The target, a CZB domain-containing protein from Ferrimonas balearica, posed a problem of mixed chemistry. Its site was a largely helical surface where small alanines and a few larger hydrophobic side chains lay among acids and lysines. A binder had to cover the nonpolar parts without leaving charged groups buried and unpaired.

Target sequence: MHGAIERNAELGFIETVKMDHLSWKATVYRAAVSGKAEGDMGDHTTCRLGQWYYCGDGRKYHIGKAEFAALEAPHKAVHEFGVAALEAVAEGKPAGSLLLAMEEASDALMQGLDRLVQS

Starting nanobody sequence: QVQLAESGGGLVQPGGSLRLSCSASGGSFYMAASGWYRQAPGKQRELVASILGYLGTNTNYADSVKGRFTISRDNVEKRVYLEMNNLKPEDTAVYYCNAEYRGDDYWGQGTQVTVSS

Backbone model:
């Protein structure tokens, strides 16, 4: 079922969702620097990667693979730490540990996506 | 509400080992910073070990425990550990788990560690 056309589309989608998360993190930093509240940042289930993972072609084609299962934790962590950092800034609390954790989770997610496409 | 619970304390002879565990409950979350503190009777609570970030590689230890104690964390299972080796009578204290969740600090109730011959 995973032909060459479908694999090429999936590689393009994976690059798209990497860019989505880079843009998402940029929004976190912009909001943290400006002190202005962002609107609904969503969570790991509402982004394109989350939709693909829980409800879409990711689940359909990759459920049961270790590389697929390994994506959930770092993906959830990126969103949770980023949102927590914004909440801390809005309340005048330090956010440095939260932003560090967000970046470490983001690196783990990017590496996990790379491993999935190479498997 | 987030709650932390320690376990693994007890009575041990000098030179012995213990492993403390701290579990977190109250929703789904990942901790950005966690640590172990201890307090002996009549003394101030002091940092024993801390772990920062998602990957668990950014660790810090009190000088008195370096080389003997190891902190680690499992963010998926929401657990923080303290492996204590080569225990000494001066390690006798109540040990407290601490974690930062969403910008707030949380503390466990403590577990007693007693090192005595």
């Amino acid at each position: 079922m995973h032909g060459a056309i479908e694999r090429n589309a999936e590689l393009g989608f994976i690059e798209t969702v990497k860019m989505d998360h880079l843009s998402w993190k940029a929004t976190v930093y912009r909001a943290a620097v400006s002190g202005k509240a962002e609107g609904d940042m969503g969570d790991h289930t509402t982004c394109r990667l989350g939709q693909w993972y829980y409800c879409g072609d990711g689940r359909k084609y990759h459920i049961g693979k270790a590389e697929f299962a390994a994506l959930e934790a770092p993906h959830k962590a990126v969103h949770e730490f980023g949102v927590a950092a914004l909440e801390a800034v809005a309340e005048g609390k330090p956010a440095g540990s939260l932003l560090l954790a967000m970046e470490e989770a983001s690196d783990a997610l990017m590496q996990g996506l790379d491993r999935l496409v190479q498997s | 509400q987030v709650q932390l619970a320690e376990s693994g304390g007890g009575l041990v002879q000098p030179g012995g080992s213990l492993r403390l565990s701290c579990s977190a409950s109250g929703g789904s979350f990942y901790m950005a910073a966690s640590g172990w503190y201890r307090q002996a009777p009549g003394k101030q609570r002091e940092l024993v070990a801390s772990i920062l970030g998602y990957l668990g590689t950014n660790t810090n230890y009190a000088d008195s425990v370096k080389g003997r104690f190891t902190i680690s964390r499992d963010n998926v299972e929401k657990r923080v550990y303290l492996e204590m080796n080569n225990l000494k009578p001066e390690d006798t204290a109540v040990y407290y788990c601490n974690a930062e969740y969403r910008g707030d600090d949380y503390w466990g109730q403590g577990t007693q560690v007693t090192v005595s011959s």

All structures and binding outcomes here were computed, and none was measured. Residues are numbered sequentially along each chain, without an antibody numbering scheme.

In the starting model, the binder's CDR1 residues Tyr30 and Ala32 and its CDR2 residue Tyr54 all touched target Phe81. In CDR3, Glu100 hydrogen-bonded to target Ser97, while Arg102 and Asp104 formed salt bridges with target Glu87 and Lys93, respectively. Each variant was built on the best design so far, called the parent, and all replacements were in the binder.

## Variant 1: positions 32 and 55

Replacing alanine 32 with isoleucine and leucine 55 with tyrosine strengthened predicted binding. In CDR1, Ile32 kept alanine's contacts with target Phe81 and Leu98 but traded Ser97 for Ala101. In CDR2, Leu55 had engaged only target Glu104. Tyr55 held that contact, lay against Ala108 and added hydrogen bonds to Asp107 and the helix backbone. A ring with a polar tip plausibly suited this mix of alanine and acids, although neither replacement was tested alone. Both were carried forward.

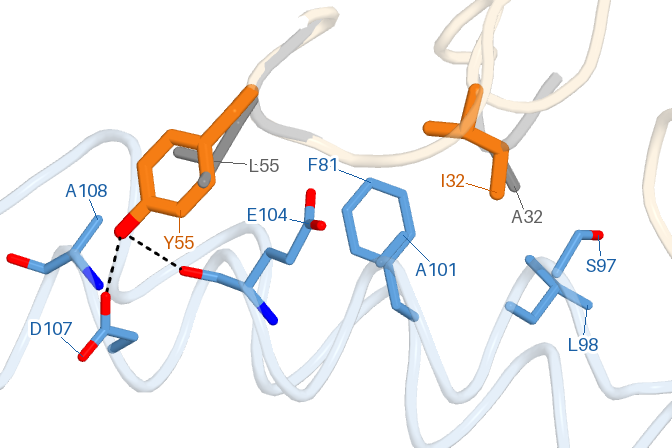
Alanine 32 to isoleucine and leucine 55 to tyrosine near target Phe81, Glu104 and Asp107, with old side chains gray, new ones orange and target residues blue. Throughout, dashed lines are the polar contacts of just the one model drawn; a bond that most other predictions lack is treated as absent in the text.

## Variant 2: positions 53 and 54

The predicted affinity conferred by glycine 53 to arginine and tyrosine 54 to glycine trailed the parent's by a wide margin. No reliable pose emerged. In the parent, Tyr54 had spanned target Pro74, Ala77, Phe81, Ala101, Glu104 and Ala105, while Gly53 had only grazed Leu100 and Glu104. Removing the ring probably emptied a broad patch, and arginine may have crowded the loop.

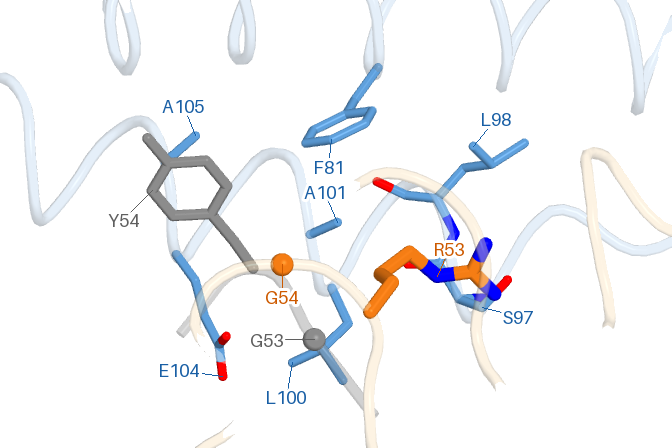
Tyrosine 54 to glycine and glycine 53 to arginine, laid onto the parent's pose near target Phe81, Leu100 and Glu104.

## Variant 3: positions 32, 54, 55 and 102

The combination of isoleucine 32 to leucine, tyrosine 54 to glutamine, tyrosine 55 to phenylalanine and arginine 102 to lysine merited a look because it severely impaired predicted binding. The complex could not be modelled with confidence. Glutamine lacked the flat face that Tyr54 had presented to target Phe81, and phenylalanine had no hydroxyl to offer Asp107. Either loss could have mattered, as could the more conservative replacements at 32 and 102.

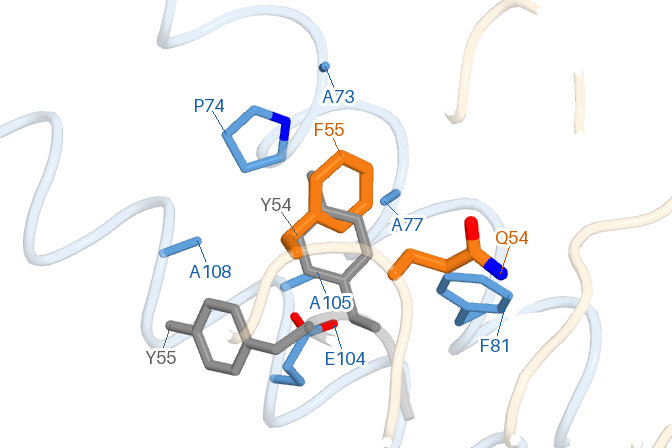
Tyrosine 54 to glutamine and tyrosine 55 to phenylalanine beside target Ala77, Phe81, Glu104 and Ala108.

## Variant 4: positions 29, 32, 54 and 103

Changing phenylalanine 29 to isoleucine, isoleucine 32 back to alanine, tyrosine 54 to tryptophan and glycine 103 to alanine tightened modelled binding. Ile29 met target Glu80, where phenylalanine had made no lasting contact, and Ala32 returned to Ser97. Trp54 kept most of tyrosine's footprint, exchanging target Ala101 for Ala73. In CDR3, Ala103 rested on target Ala88, whereas glycine had only brushed the target. Binder Tyr30 also gained packing along the helix. Fuller coverage of small nonpolar residues may explain the gain, which belonged to the whole set. This variant became the parent.

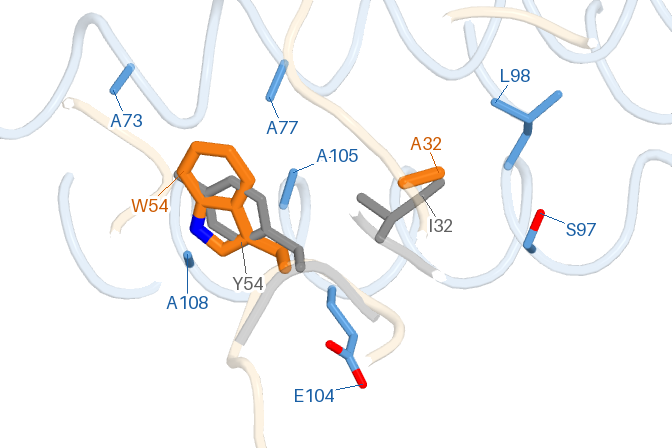
Tyrosine 54 to tryptophan and isoleucine 32 to alanine, with target Ala73, Ala77, Ser97 and Leu98.

## Variant 5: positions 32 and 52

With alanine 32 to asparagine and leucine 52 to alanine, computed affinity fell far below the parent's. Asn32 hydrogen-bonded to target Ser97 but gave up alanine's packing against Phe81 and Leu98, and binder Trp54 also left Phe81. Ala52 lost the faint contact that leucine had made with target Leu100. The new hydrogen bond apparently did not repay the lost hydrophobic contact.

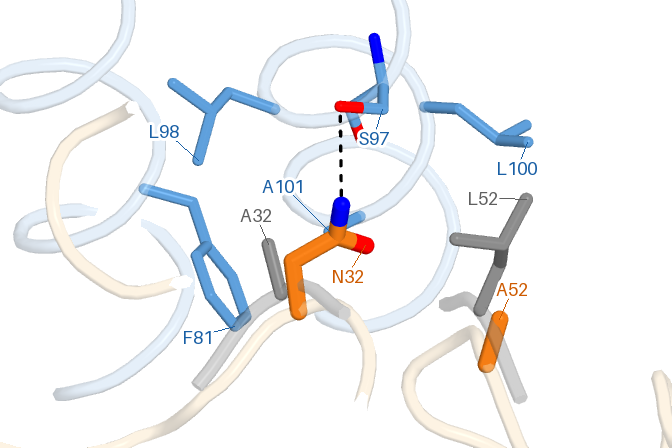
Alanine 32 to asparagine and leucine 52 to alanine near target Phe81, Ser97, Leu98 and Leu100.

## Variant 6: positions 30, 52, 53 and 103

Tyrosine 30 to tryptophan, leucine 52 to serine, glycine 53 to aspartate and alanine 103 to glycine together greatly impaired predicted binding. No dependable pose was found. Tyr30 had fitted against target Ala73, Lys76, Ala77 and Phe81, where a larger ring may have been awkward. Aspartate would also have brought negative charge near target Glu104, but the cause remained unresolved.

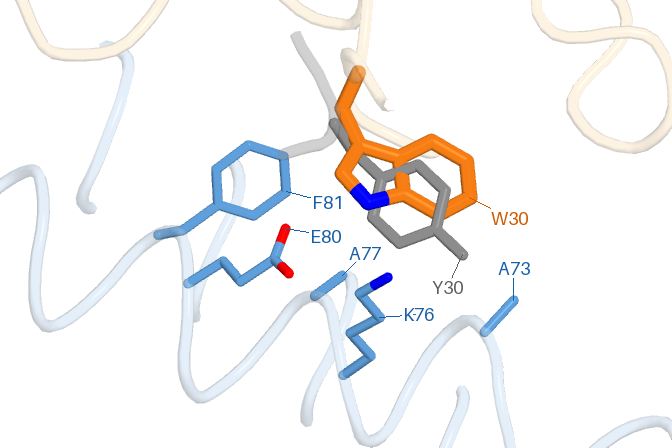
Tyrosine 30 to tryptophan, laid onto the parent's pose beside target Lys76, Ala77, Glu80 and Phe81.

## Variant 7: positions 29 and 52

Replacing isoleucine 29 with alanine and leucine 52 with valine strengthened predicted binding. Ala29 still touched target Glu80, so that contact needed no bulk. Val52 sat against target Ser97 and Leu100, whereas leucine had scarcely reached Leu100, suggesting that a compact, branched side chain fitted better. In CDR3, Ala103 gained contact with target Glu87 and Arg102 left Ala84. The pair passed into the new parent.

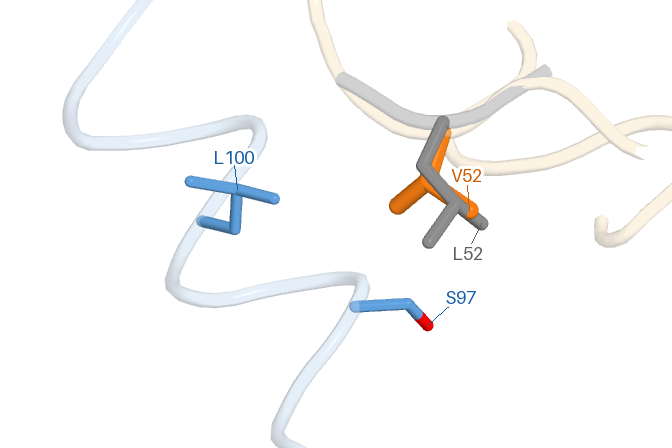
Leucine 52 to valine beside target Ser97 and Leu100.

## Variant 8: positions 58 and 100

The affinity predicted for asparagine 58 to glycine with glutamate 100 to serine lagged far behind the parent's. The pose became uncertain. Binder Asn58, in CDR2, had rested on target Leu100, and binder Glu100 had hydrogen-bonded to Ser97 while touching Leu98. Shortening both side chains probably withdrew support from this stretch of helix.

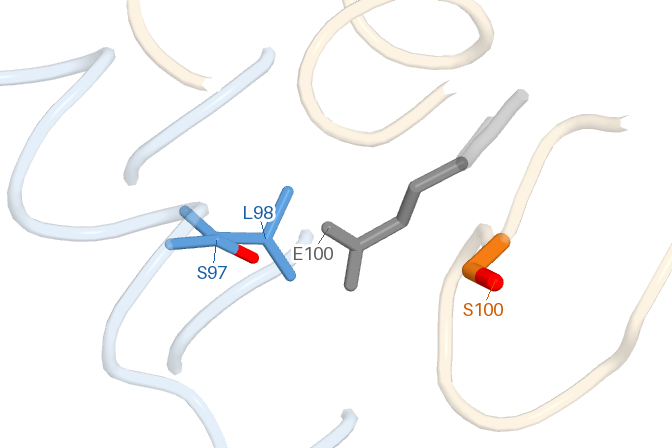
Glutamate 100 to serine near target Ser97 and Leu98.

## Variant 9: positions 30 and 54

Tyrosine 30 to leucine with tryptophan 54 to tyrosine deserved attention because it sharply impaired modelled binding. Leu30 retained none of tyrosine's steady contacts, and Tyr54 missed target Ala73 and Phe81, which tryptophan had covered. Binder Ser28 lost its backbone hydrogen bond to target Lys76 and bonded to Glu80 instead. Because Tyr54 had served in earlier parents, position 30 was the likelier source of the loss.

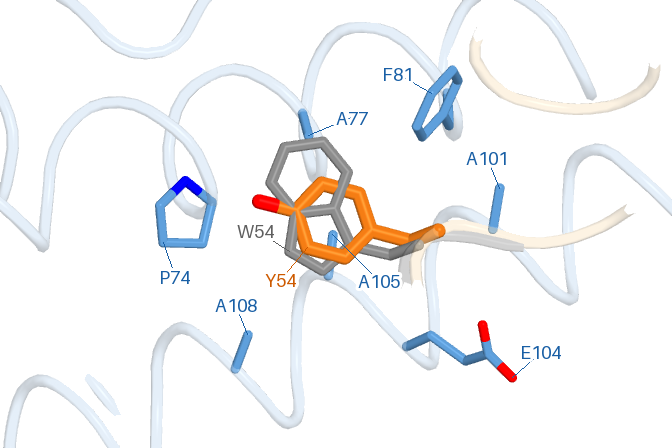
Tryptophan 54 to tyrosine among target Pro74, Ala77, Phe81 and Glu104.

## Variant 10: positions 28, 30, 53 and 55

Changing serine 28 to threonine, tyrosine 30 to phenylalanine, glycine 53 to lysine and tyrosine 55 to proline greatly weakened predicted binding. No trustworthy pose resulted. Proline could not reproduce Tyr55's side-chain hydrogen bonds and, lacking an amide hydrogen, may have broken the backbone bond to target Glu104. The milder CDR1 replacements, near target Lys76, could not be judged separately.

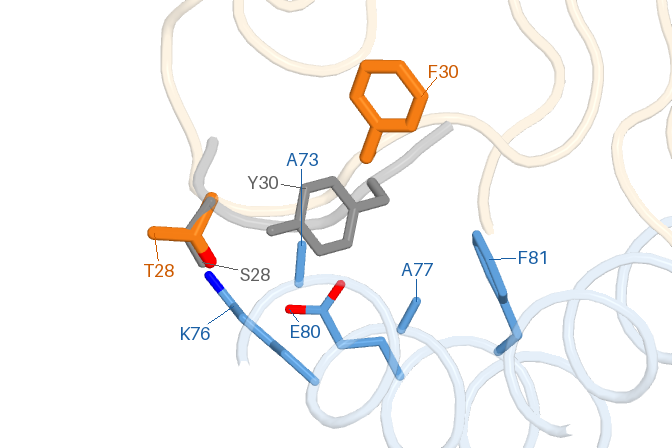
Tyrosine 30 to phenylalanine and serine 28 to threonine, laid onto the parent's pose near target Lys76, Glu80 and Phe81.

## Variant 11: positions 52 and 58

The computed affinity conferred by valine 52 to tyrosine and asparagine 58 to valine trailed the parent's. Both original residues had packed against target Leu100, and both new ones only skimmed it. Tyr52 also loosened the contact with target Ser97. Shape seemed to matter more here than added bulk or hydrophobicity.

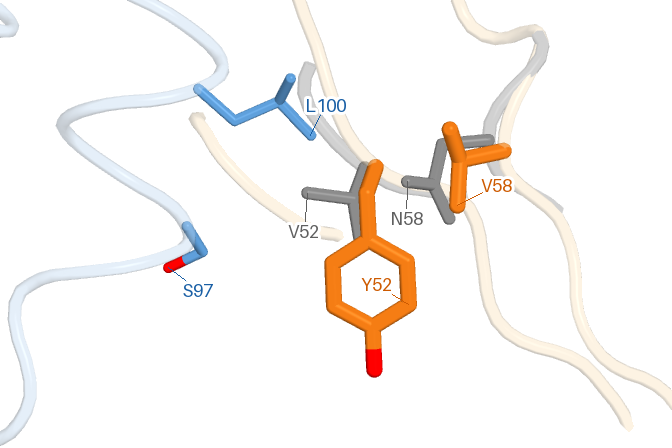
Valine 52 to tyrosine and asparagine 58 to valine beside target Ser97 and Leu100.

## Variant 12: positions 100 and 103

Glutamate 100 to asparagine with alanine 103 to glutamate was instructive because it badly impaired predicted binding. Asn100 lost glutamate's hold on target Ser97 and Leu98. Glu103 touched target Pro94, abandoning alanine's contacts with Glu87, Ala88 and Lys93, perhaps through repulsion from nearby acids. The disturbance reached CDR1, which lost contacts with target Ala73 and Lys76, while binder Lys78 came close to the like-charged Lys76.

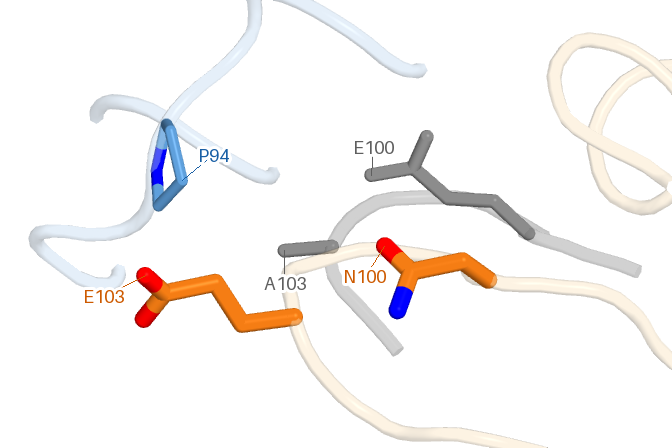
Alanine 103 to glutamate and glutamate 100 to asparagine near target Pro94, with the old binder laid onto the new pose.

## Variant 13: positions 28 and 102

Replacing serine 28 with tyrosine and arginine 102 with leucine left predicted binding about as it was. Tyr28 kept the hydrogen bond to target Lys76, which came from the binder's backbone. Leu102 gave up the salt bridge to target Glu87 and only brushed Ala84 and Leu98. That bridge may have contributed little, unless the replacements offset each other. The parent was retained.

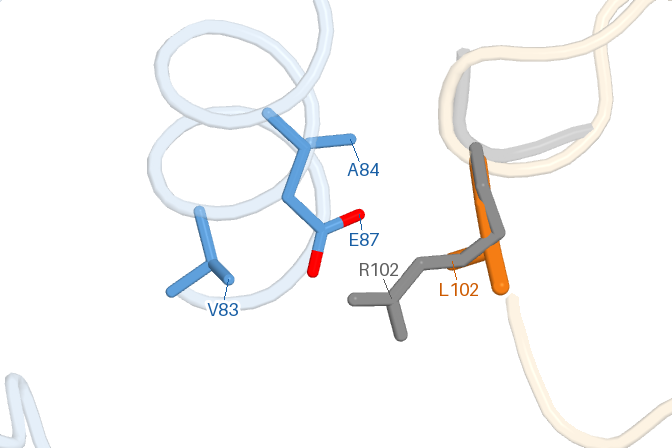
Arginine 102 to leucine near target Val83, Ala84 and Glu87.

## Variant 14: positions 30 and 103

Modelled affinity with tyrosine 30 to methionine and alanine 103 to tyrosine fell short of the parent's. Met30 preserved most of tyrosine's contacts but lost target Lys76, as did binder Ser28. Tyr103 spread onto target Glu91 but forfeited alanine's backbone hydrogen bond to Lys93. The extra surface apparently did not offset the lost bonds to these lysines.

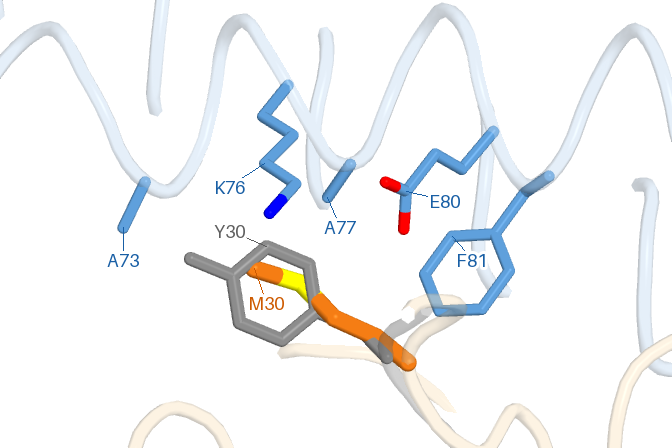
Tyrosine 30 to methionine against target Ala73, Lys76, Ala77 and Phe81.

## Variant 15: positions 30, 32, 54 and 55

Tyrosine 30 to leucine, alanine 32 to glycine, tryptophan 54 to tyrosine and tyrosine 55 to threonine jointly impaired predicted binding by a large margin. The model gave no reliable pose. This set repeated the replacements of variant 9, removed the methyl group facing target Phe81 and Leu98, and shortened the side chain that had reached Asp107. Too little of the central interface probably remained.

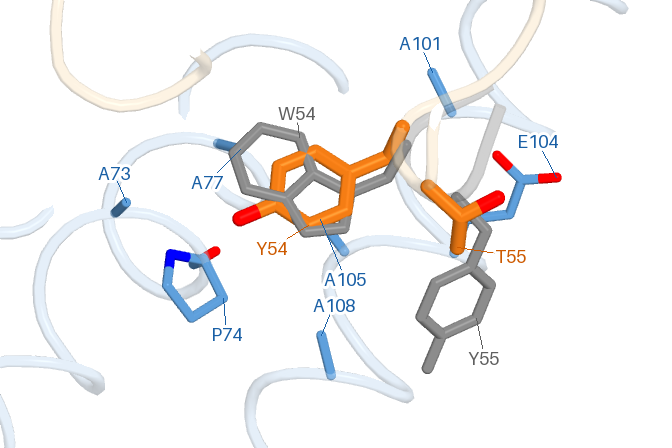
Tryptophan 54 to tyrosine and tyrosine 55 to threonine near target Ala77, Glu104 and Ala108.

## Variant 16: positions 53 and 55

Changing glycine 53 to alanine and tyrosine 55 to glycine weakened predicted binding. Ala53 gained contact with target Phe81, but Gly55 lost tyrosine's hydrogen bonds and packing, and merely grazed Glu104. Binder Trp54 also lost its backbone bond to that residue. A new hydrogen bond from binder Asn58 to target Glu104 seemed insufficient to compensate.

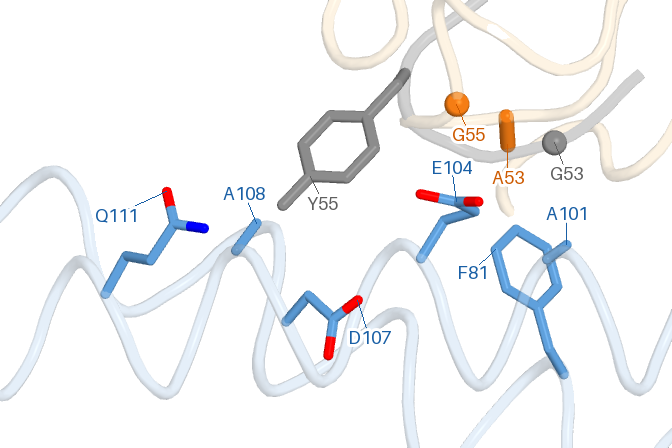
Tyrosine 55 to glycine and glycine 53 to alanine near target Phe81, Glu104, Asp107 and Ala108.

## What the predictions favored

Variant 7 was the best design overall, with a confidently modelled interface and far better predicted binding than the start. It differed from the starting nanobody by phenylalanine 29 to alanine, leucine 52 to valine, tyrosine 54 to tryptophan, leucine 55 to tyrosine and glycine 103 to alanine.

Final sequence: QVQLAESGGGLVQPGGSLRLSCSASGGSAYMAASGWYRQAPGKQRELVASIVGWYGTNTNYADSVKGRFTISRDNVEKRVYLEMNNLKPEDTAVYYCNAEYRADDYWGQGTQVTVSS

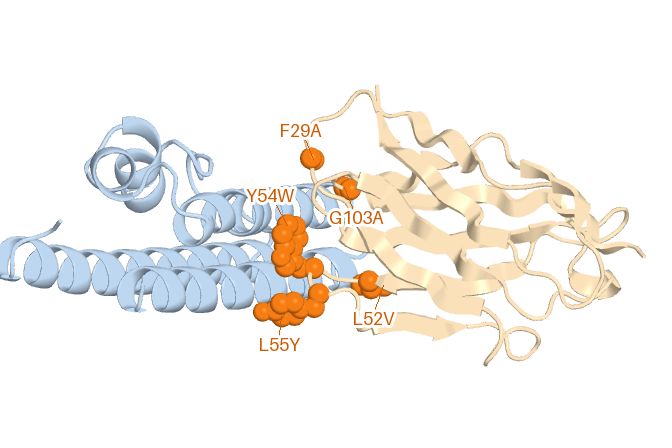
The final complex, with the target pale blue, the binder pale orange and side chains that differ from the start shown as orange spheres.

Every variant combined replacements, so the preferences at single positions remained inferences. The predictions favored an interface carried by aromatic binder residues: Tyr30 and Trp54 over target Ala73, Ala77 and Phe81, and Tyr55 across Glu104, Asp107 and Ala108. Around them, they favored alanine at binder positions 29, 32 and 103, glycine at 53, and Val52 and Asn58 against target Leu100. Binder Glu100 appeared to need its reach to target Ser97, whereas positions 28 and 102 looked tolerant.

The choices to avoid were those that accompanied predicted losses: removing the rings at binder positions 30, 54 or 55, placing a polar group at 32, putting charged side chains at 53 or an acid at 103, and shortening Glu100.